Designing a nanobody against a Leucobacter DUF3892 protein

The target is a DUF3892 domain-containing protein from Leucobacter.

Target sequence: MMSIEITHVRYGSTPKSEQTISQVQWRDTASNASGEMGKHALIVWLESQKGAAFVGDGAARSSVDVVQASPKYVRARGSAAGAATLTELPEF

Starting nanobody, numbered sequentially along the chain: EVQLVESGGGQVETGGSLRLSCQASGSTDNVFFYAWFRQRPGKEREFVATIIFDGSSTTYGSSVKGRFTISRDNAKSTVYLQMNSLKPEDTAVYYCYAFTASSGSWGQGTQVTVSS

Backbone model:
Amino acid sequence: MMSIEITHVRYGSTPKSEQTISQVQWRDTASNASGEMGKHALIVWLESQKGAAFVGDGAARSSVDVVQASPKYVRARGSAAGAATLTELPEF
Amino acid sequence: EVQLVESGGGQVETGGSLRLSCQASGSTDNVFFYAWFRQRPGKEREFVATIIFDGSSTTYGSSVKGRFTISRDNAKSTVYLQMNSLKPEDTAVYYCYAFTASSGSWGQGTQVTVSS
Repeated sequence: MMSIEITHVRYGSTPKSEQTISQVQWRDTASNASGEMGKHALIVWLESQKGAAFVGDGAARSSVDVVQASPKYVRARGSAAGAATLTELPEF
Repeated sequence: EVQLVESGGGQVETGGSLRLSCQASGSTDNVFFYAWFRQRPGKEREFVATIIFDGSSTTYGSSVKGRFTISRDNAKSTVYLQMNSLKPEDTAVYYCYAFTASSGSWGQGTQVTVSS
């Protein structure tokens, strides 16, 4: 199963939070391709369960999951102390 | 594995339009999204546009937003890039890209040259 790394976030409104992320930058580490993706496209892709997304590296690496809210949003979920989060990523 | 073949490149005057095509074949049911990238002379390959597999969402790089439109025809397994209001800065080799569960696949590219 192939994963993308989420490397940057853009917020569509305030306050800056997981709920207000509107776009991400992603990287395909296998091919070094990188691009942008809107929240909707990312949610559809994650819900398809054909691929995965993550943030951070090593022990801090967190999976990115869809939160089933109204409206839906994405959240990084890791178990380690200091696990990476989406809101810690640089903006673009 | 997905194979991608681009076409539709050529030379066009500033302000003109071109439509690029990308024919996909092979395991296309495994594609999460298609994208166009470009490589301008002396530059690294850069993102242009993405379309999700079901056509429901598109994203554009800031330098092309409002001028370029990515679309797809699922029945023909074809992804398009409509390029309007072309500028000399759009001169590049344009690459089609497919992102699958197992790998990313690249086409061989098609040259677009915009003359002033």

All structures and binding effects described here are computed, not measured.

1. What consequence do the binder swaps p.Phe32Leu, p.Thr59Gly and p.Gly104Asp have for binding, with the starting design as the reference? Phe32 in CDR1 rests on target Trp45, Lys50 and Gly51. Binder Thr59 in CDR2 lies against target Glu36 and Met37 and hydrogen-bonds to the Gly38 backbone, while Gly104 in CDR3 grazes target Asp28. Predicted binding becomes weaker, so the reference stays. The design finds no reliable placement. Shrinking two contact residues or putting an acid near target Asp28 could each be responsible.

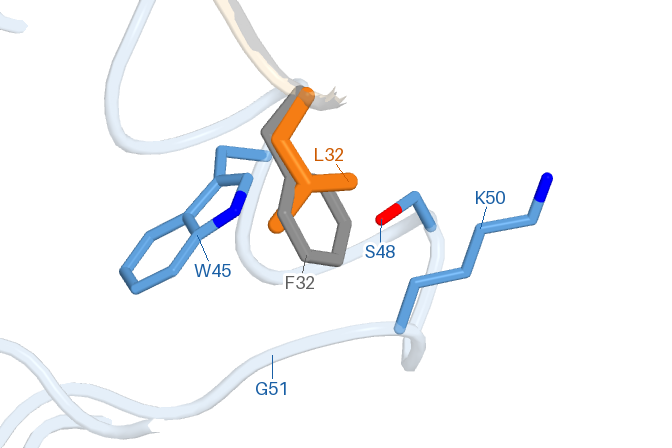
Binder p.Phe32Leu is overlaid on the earlier pose, with the old side chain gray, the new one orange, and target Trp45, Ser48, Lys50 and Gly51 blue. These views use one predicted model apiece and draw its polar contacts as dashes; some don't hold up in repeat predictions, and the text doesn't count them.

2. Does p.Ser57Arg render the binder less effective? Ser57 in CDR2 sits against target Ala41, near the start of a helix. Yes, it is predicted to be less effective, and the swap is dropped. No dependable complex emerges. Arginine may be too long for this spot, and its positive charge may be unwelcome near target Lys39 and the helix's amino end.

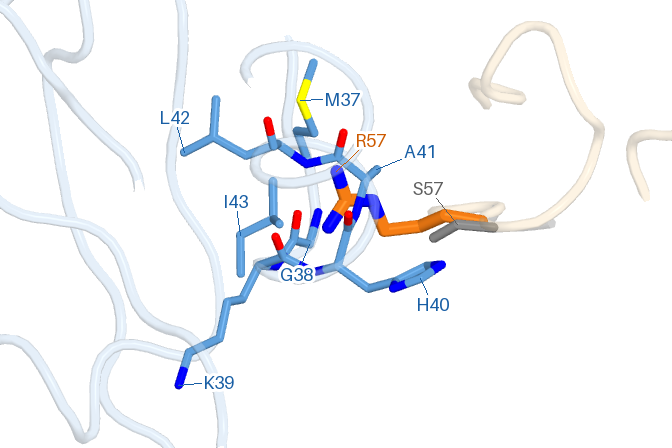
Binder p.Ser57Arg is overlaid on the earlier pose beside target Met37 through Ile43.

3. What would you expect p.Val31Ile, p.Ser57Asp and p.Ser102Asp to do to binding strength? Val31 in CDR1 has no lasting contact, binder Ser57 meets target Ala41, and Ser102 in CDR3 brushes target Met2. They probably strengthen it, by prediction, and this design becomes the reference. Binder Asp57 lies against target His40 and Ala41 and hydrogen-bonds to the Ala41 backbone, while the other swapped residues gain nothing. Binder Tyr97 also reaches target Trp26, and binder Trp106 bonds to the target's Ser31 backbone. Aspartate suits the exposed amides at a helix start, though its contribution is not isolated here.

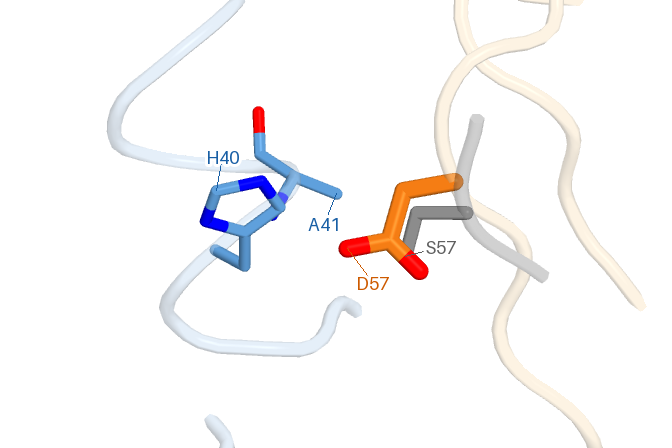
Binder p.Ser57Asp is shown with target His40 and Ala41.

4. Does p.Gly104Ala leave binding better or worse than in the reference? Binder Gly104 lightly touches target Met2, Asp28 and Ser31. Better, the prediction says, and the swap is kept. Alanine touches the same residues just as lightly. Binder Phe37 gains contact with target Ala33, which binder Tyr97 loses, and hydrogen bonds to target Ser31 disappear. These contacts do not explain the gain, but alanine may stiffen the loop.

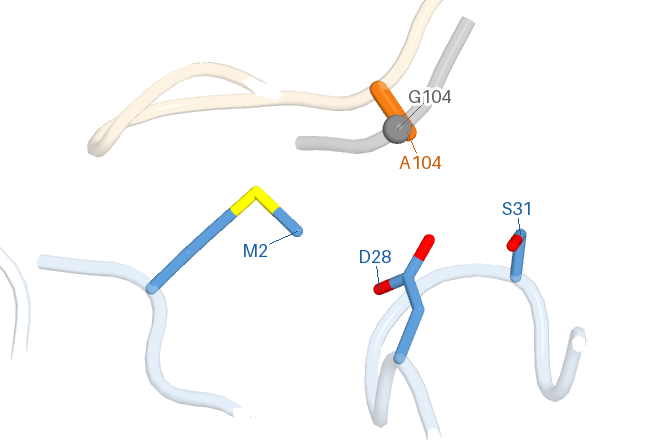
Binder p.Gly104Ala is shown with target Met2, Asp28 and Ser31.

5. Would you rate p.Ile52Met, p.Tyr97Thr and p.Ser103Leu as positive, negative or null for affinity? Ile52 in CDR2 presses on target Ala41 and Val44. In CDR3, Tyr97 contacts target Trp26 and Asp28, hydrogen-bonding to the latter, and binder Ser103 skims target Met2. Strongly negative, as computed, so the reference stands. The binder's placement becomes uncertain. Threonine is probably too short to replace the tyrosine's ring and hydroxyl, although the other swaps may share the blame.

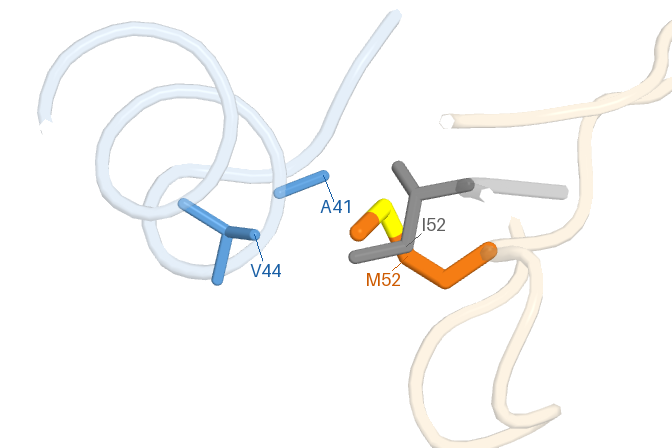
Binder p.Ile52Met is shown with target Ala41 and Val44.

6. What consequence does p.Asn30Lys have for binding? Asn30 in CDR1 makes no consistent contact with the target. Essentially none; predicted binding is about the same, and the reference keeps asparagine. Lysine finds no steady partner either, which probably explains why the added charge matters so little.

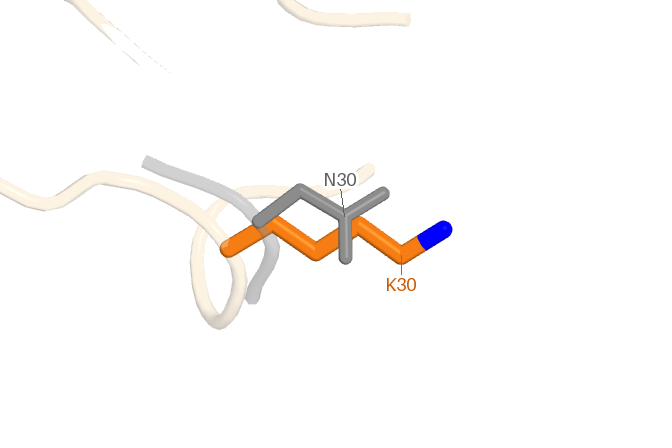
Binder p.Asn30Lys is shown with no target residue near enough to draw.

7. Does p.Thr59Leu make the binder less effective? Its Thr59 lies on the target strand at Glu36 and Met37 and hydrogen-bonds to the Gly38 backbone. Yes, far less effective in the prediction, and the swap is discarded. No trustworthy bound arrangement is found. Leucine is bulkier and lacks a hydroxyl, as does the glycine of design 1, suggesting that this position favors a small polar side chain.

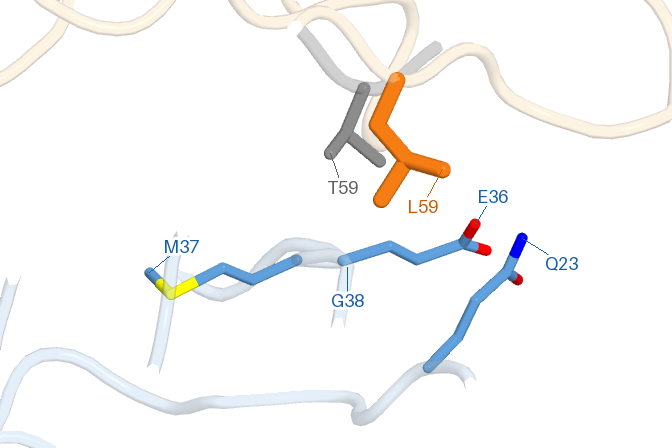
Binder p.Thr59Leu is shown with target Gln23, Glu36, Met37 and Gly38.

8. What, if anything, would you expect p.Phe99Met to do to binding strength? Phe99 in CDR3 nestles among target Met2, Ile4, Asp28 and Trp45. It is expected to strengthen binding, and it joins the reference. Binder Met99 retains target Met2 and Trp45, and binder Trp106 settles against target Ser31, while binder Asp57 loses its backbone hydrogen bond. A flexible hydrophobic chain may fit here more comfortably than a rigid ring, even with fewer neighbors.

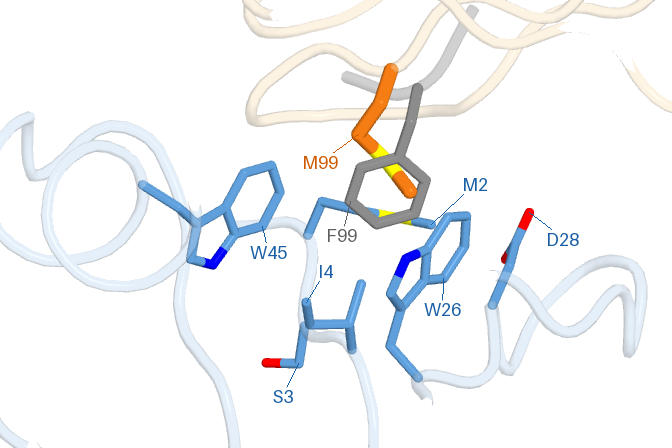
Binder p.Phe99Met is shown with target Met2, Ile4, Trp26, Asp28 and Trp45.

9. Do p.Phe33Ile and p.Ser103Lys leave binding better or worse? Phe33 in CDR1 contacts target Trp26, Met37 and Trp45, and binder Ser103 just reaches target Met2. Better, as modelled, and both are carried forward. Binder Ile33 keeps only target Met37, and binder Lys103 remains peripheral. Binder Phe32 now meets target Ala41, and binder Asp57 regains its bond there while leaving target His40. A smaller residue at 33 may let its neighbors settle, but either swap could supply the gain.

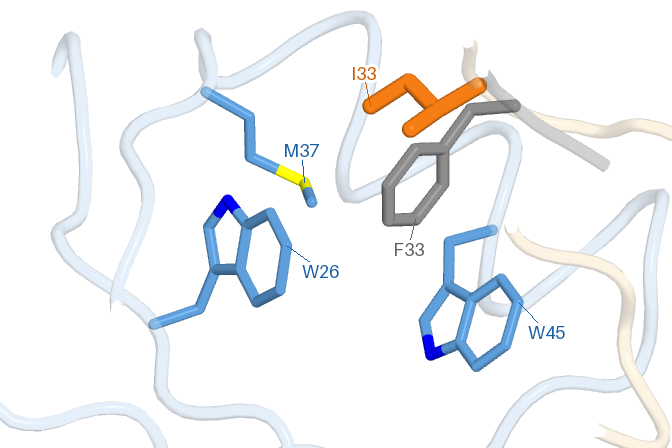
Binder p.Phe33Ile is shown with target Trp26, Met37 and Trp45.

10. Is p.Ala101Val positive, negative or null for affinity? Ala101 in CDR3 shares a backbone-to-backbone hydrogen bond with target Met2. Most likely null, by prediction, so alanine stays. Valine preserves the bond and adds contact with target Trp45 and Gln49. The backbone pairing seems to matter more here than extra side-chain surface.

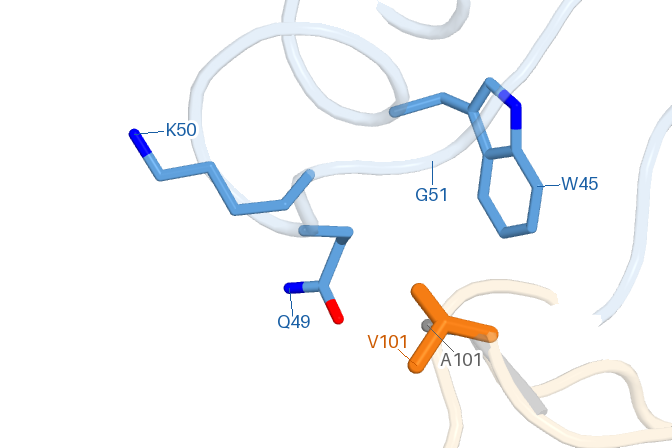
Binder p.Ala101Val is shown with target Trp45, Gln49, Lys50 and Gly51.

11. What follows for binding from p.Ser56Gly? Ser56 in CDR2 hydrogen-bonds to target His40. Little or nothing; computed binding is about equal, and the reference is unchanged. Glycine has no stable contact, so the lost bond appears to be worth little, perhaps because water can replace it.

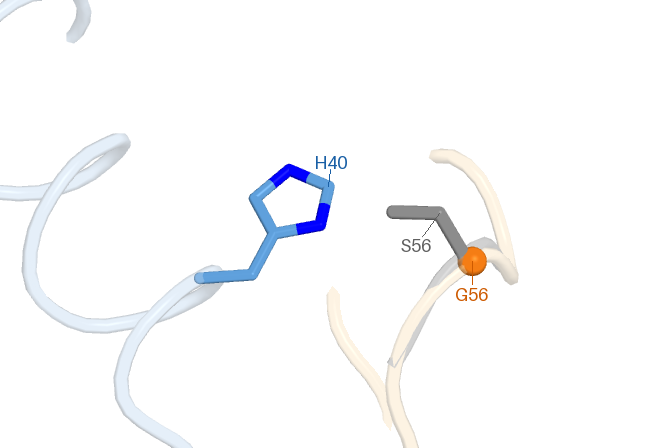
Binder p.Ser56Gly is shown with target His40.

12. Does p.Thr100Ser render the binder less effective? Thr100 in CDR3 makes glancing contact with target Met2 and Trp45. No; it is predicted to be about equally effective, and threonine is retained. Serine grazes the same residues, although binder Ile33 slips away from target Met37. The missing methyl group probably does little at the interface.

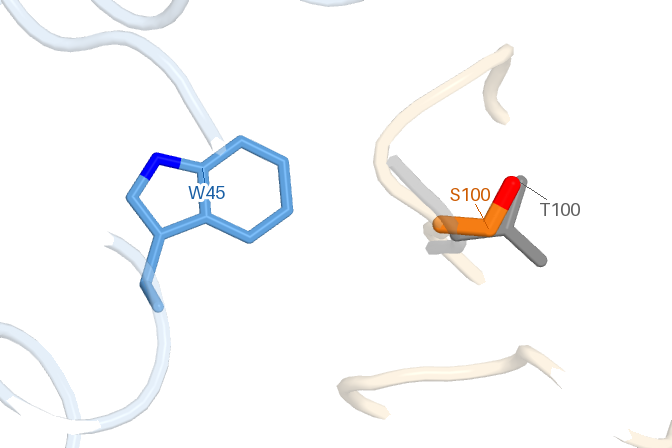
Binder p.Thr100Ser is shown with target Trp45.

13. What would you expect of p.Ile52Leu for binding strength? In the current reference, binder Ile52 rests only on target Ala41. It probably strengthens binding, according to the model, and enters the reference. Leucine spans target Ala41 and Val44. Binder Ile33 shifts from target Met37 to Trp26, which binder Met99 also reaches. Moving the branch point outward, at the same size, may improve the fit against the helix.

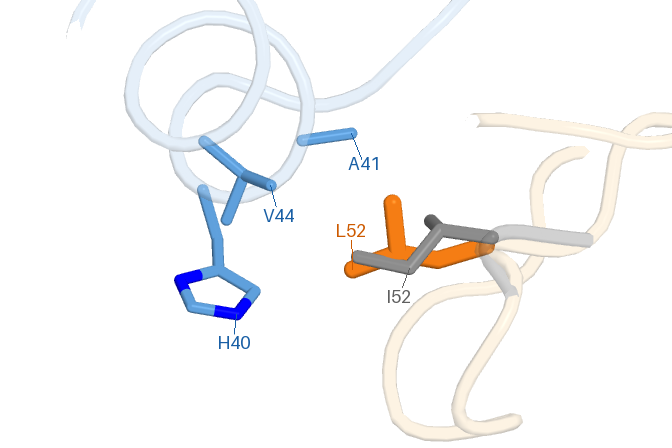
Binder p.Ile52Leu is shown with target His40, Ala41 and Val44.

14. Do p.Leu52Trp, p.Ala101Arg and p.Asp102Tyr leave binding better or worse than in the reference? Binder Leu52 covers target Ala41 and Val44, while binder Ala101 and Asp102 both pair with the target's Met2 through backbone hydrogen bonds. Far worse, in the prediction, and none is kept. The design has no convincing docked position. Every swap adds bulk, so crowding at the helix or the backbone pairing is plausible, but no single culprit can be named.

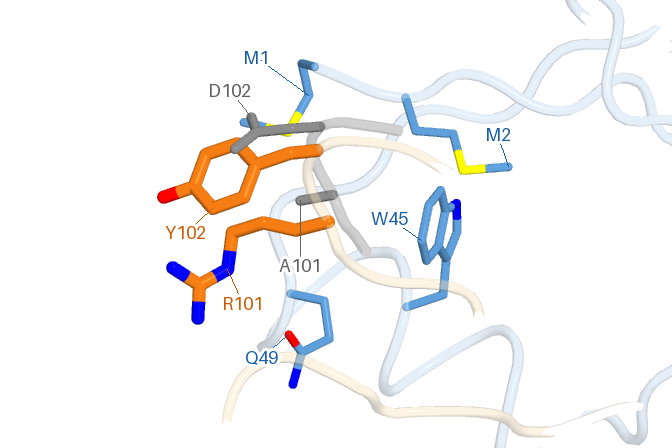
Binder p.Ala101Arg and p.Asp102Tyr are shown with target Met1, Met2, Trp45 and Gln49.

15. How would you rate p.Ser56Met with p.Ala101Ile for affinity: positive, negative or null? Binder Ser56 hydrogen-bonds to target His40, and binder Ala101 to the target's Met2 backbone. Most likely null, as computed, so the reference holds. Methionine only brushes His40, while isoleucine keeps the backbone bond and leans on target Met1 and Trp45. Both positions appear tolerant, as in designs 10 and 11, though opposing effects could cancel.

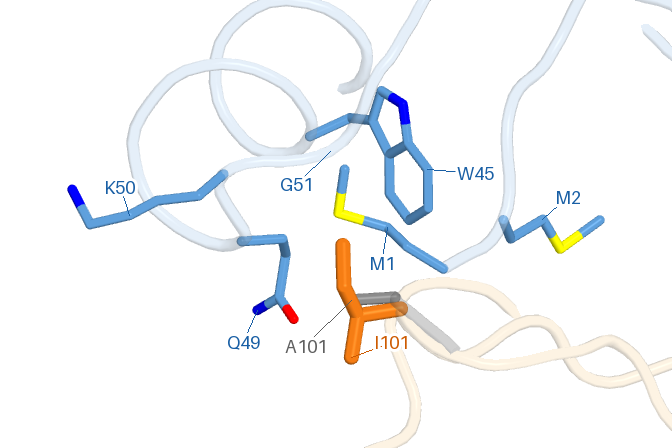
Binder p.Ala101Ile is shown with target Met1, Met2, Trp45 and Gln49.

16. What consequence do p.Phe32Val and p.Asp102Val have for binding? Binder Phe32 spreads across target Met37, Ala41, Val44, Trp45 and Gln49, and binder Asp102 pairs with the target's Met2 backbone. None to speak of; predicted binding is similar, and neither is adopted. Binder Val32 still reaches target Val44 and Trp45, and the backbone pairing survives. Binder Ile33 trades target Trp26 for Met37, while binder Phe37 and Asp57 pick up target Trp26 and His40, respectively. These adjustments may offset the lost ring.

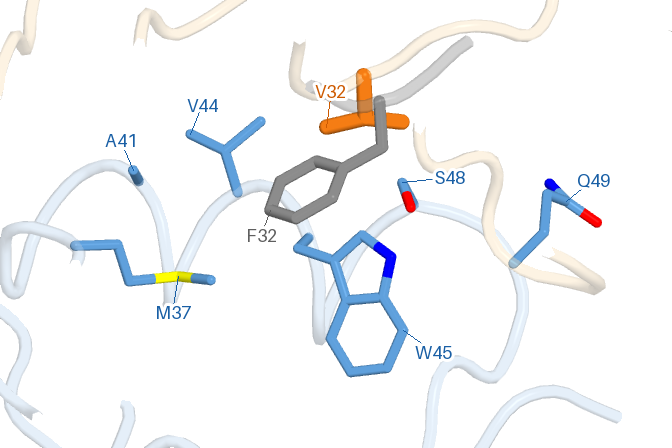
Binder p.Phe32Val is shown with target Met37, Ala41, Val44, Trp45 and Gln49.

17. Do p.Thr50Ser, p.Asp57Ala and p.Ala104Tyr render the binder less effective? In CDR2, Thr50 and Asp57 hydrogen-bond to the target backbone at Glu36 and Ala41, respectively, and binder Ala104 sits on target Met2. Yes, much less effective as modelled, so the reference remains. Binder Ser50 bonds to the target's Ser34 backbone instead, binder Ala57 merely grazes target Glu36, and binder Tyr104 meets target Met2, Ala30 and Ser31. Hydrogen bonds to target His40 and Asp28 also vanish. The binder seems to shift along the target, though the cause cannot be assigned to one swap.

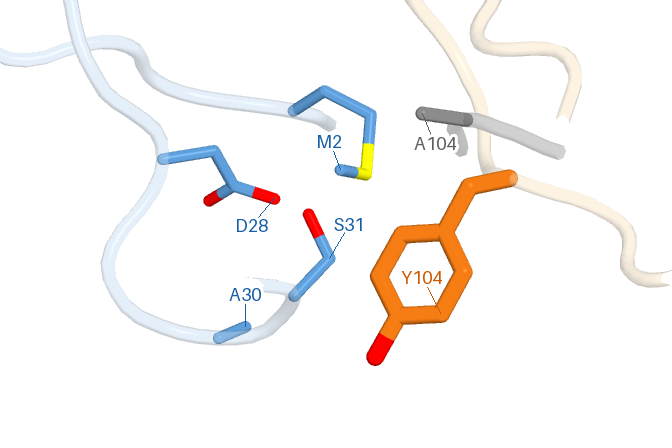
Binder p.Ala104Tyr is shown with target Met2, Asp28, Ala30 and Ser31.

The best overall is design 13, which carries p.Val31Ile, p.Phe33Ile, p.Ile52Leu, p.Ser57Asp, p.Phe99Met, p.Ser102Asp, p.Ser103Lys and p.Gly104Ala. It is predicted to bind far better than the starting nanobody, with a confidently modelled interface.

Its sequence: EVQLVESGGGQVETGGSLRLSCQASGSTDNIFIYAWFRQRPGKEREFVATILFDGSDTTYGSSVKGRFTISRDNAKSTVYLQMNSLKPEDTAVYYCYAMTADKASWGQGTQVTVSS

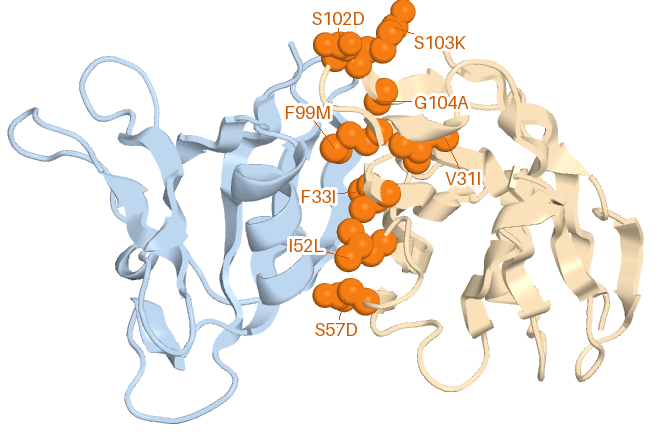
The whole final complex shows the target in pale blue, the binder in pale orange, and side chains that differ from the start as orange spheres.

The predictions favor moderately sized hydrophobic side chains against the target's helix and neighboring strands. Binder Leu52 on target Ala41 and Val44 helps as a single swap, as does binder Met99 among target Met2, Ile4, Trp26 and Trp45. So does a small alanine at binder position 104, whereas Ile33 is supported only in combination. Binder Phe32 covers the helix broadly, though valine is tolerated there in a paired swap. Framework Phe37, Phe47 and Trp106, never varied, cover the target from Ser31 to Glu36.

Around this core, the predictions favor polar anchors: most clearly binder Thr59 beside target Glu36 and, on evidence from combined swaps, Asp57 at the helix start, Thr50 on the target's Glu36 backbone and Tyr97 at target Asp28. Binder positions 101 and 102 hold target Met2 through their backbones and accept modest side-chain changes, while the swaps tried at 30, 56 and 100 matter little. The predictions argue against arginine at 57 and leucine at 59 and, less certainly, against shortening Tyr97 or placing very large side chains at 52, 101, 102 and 104.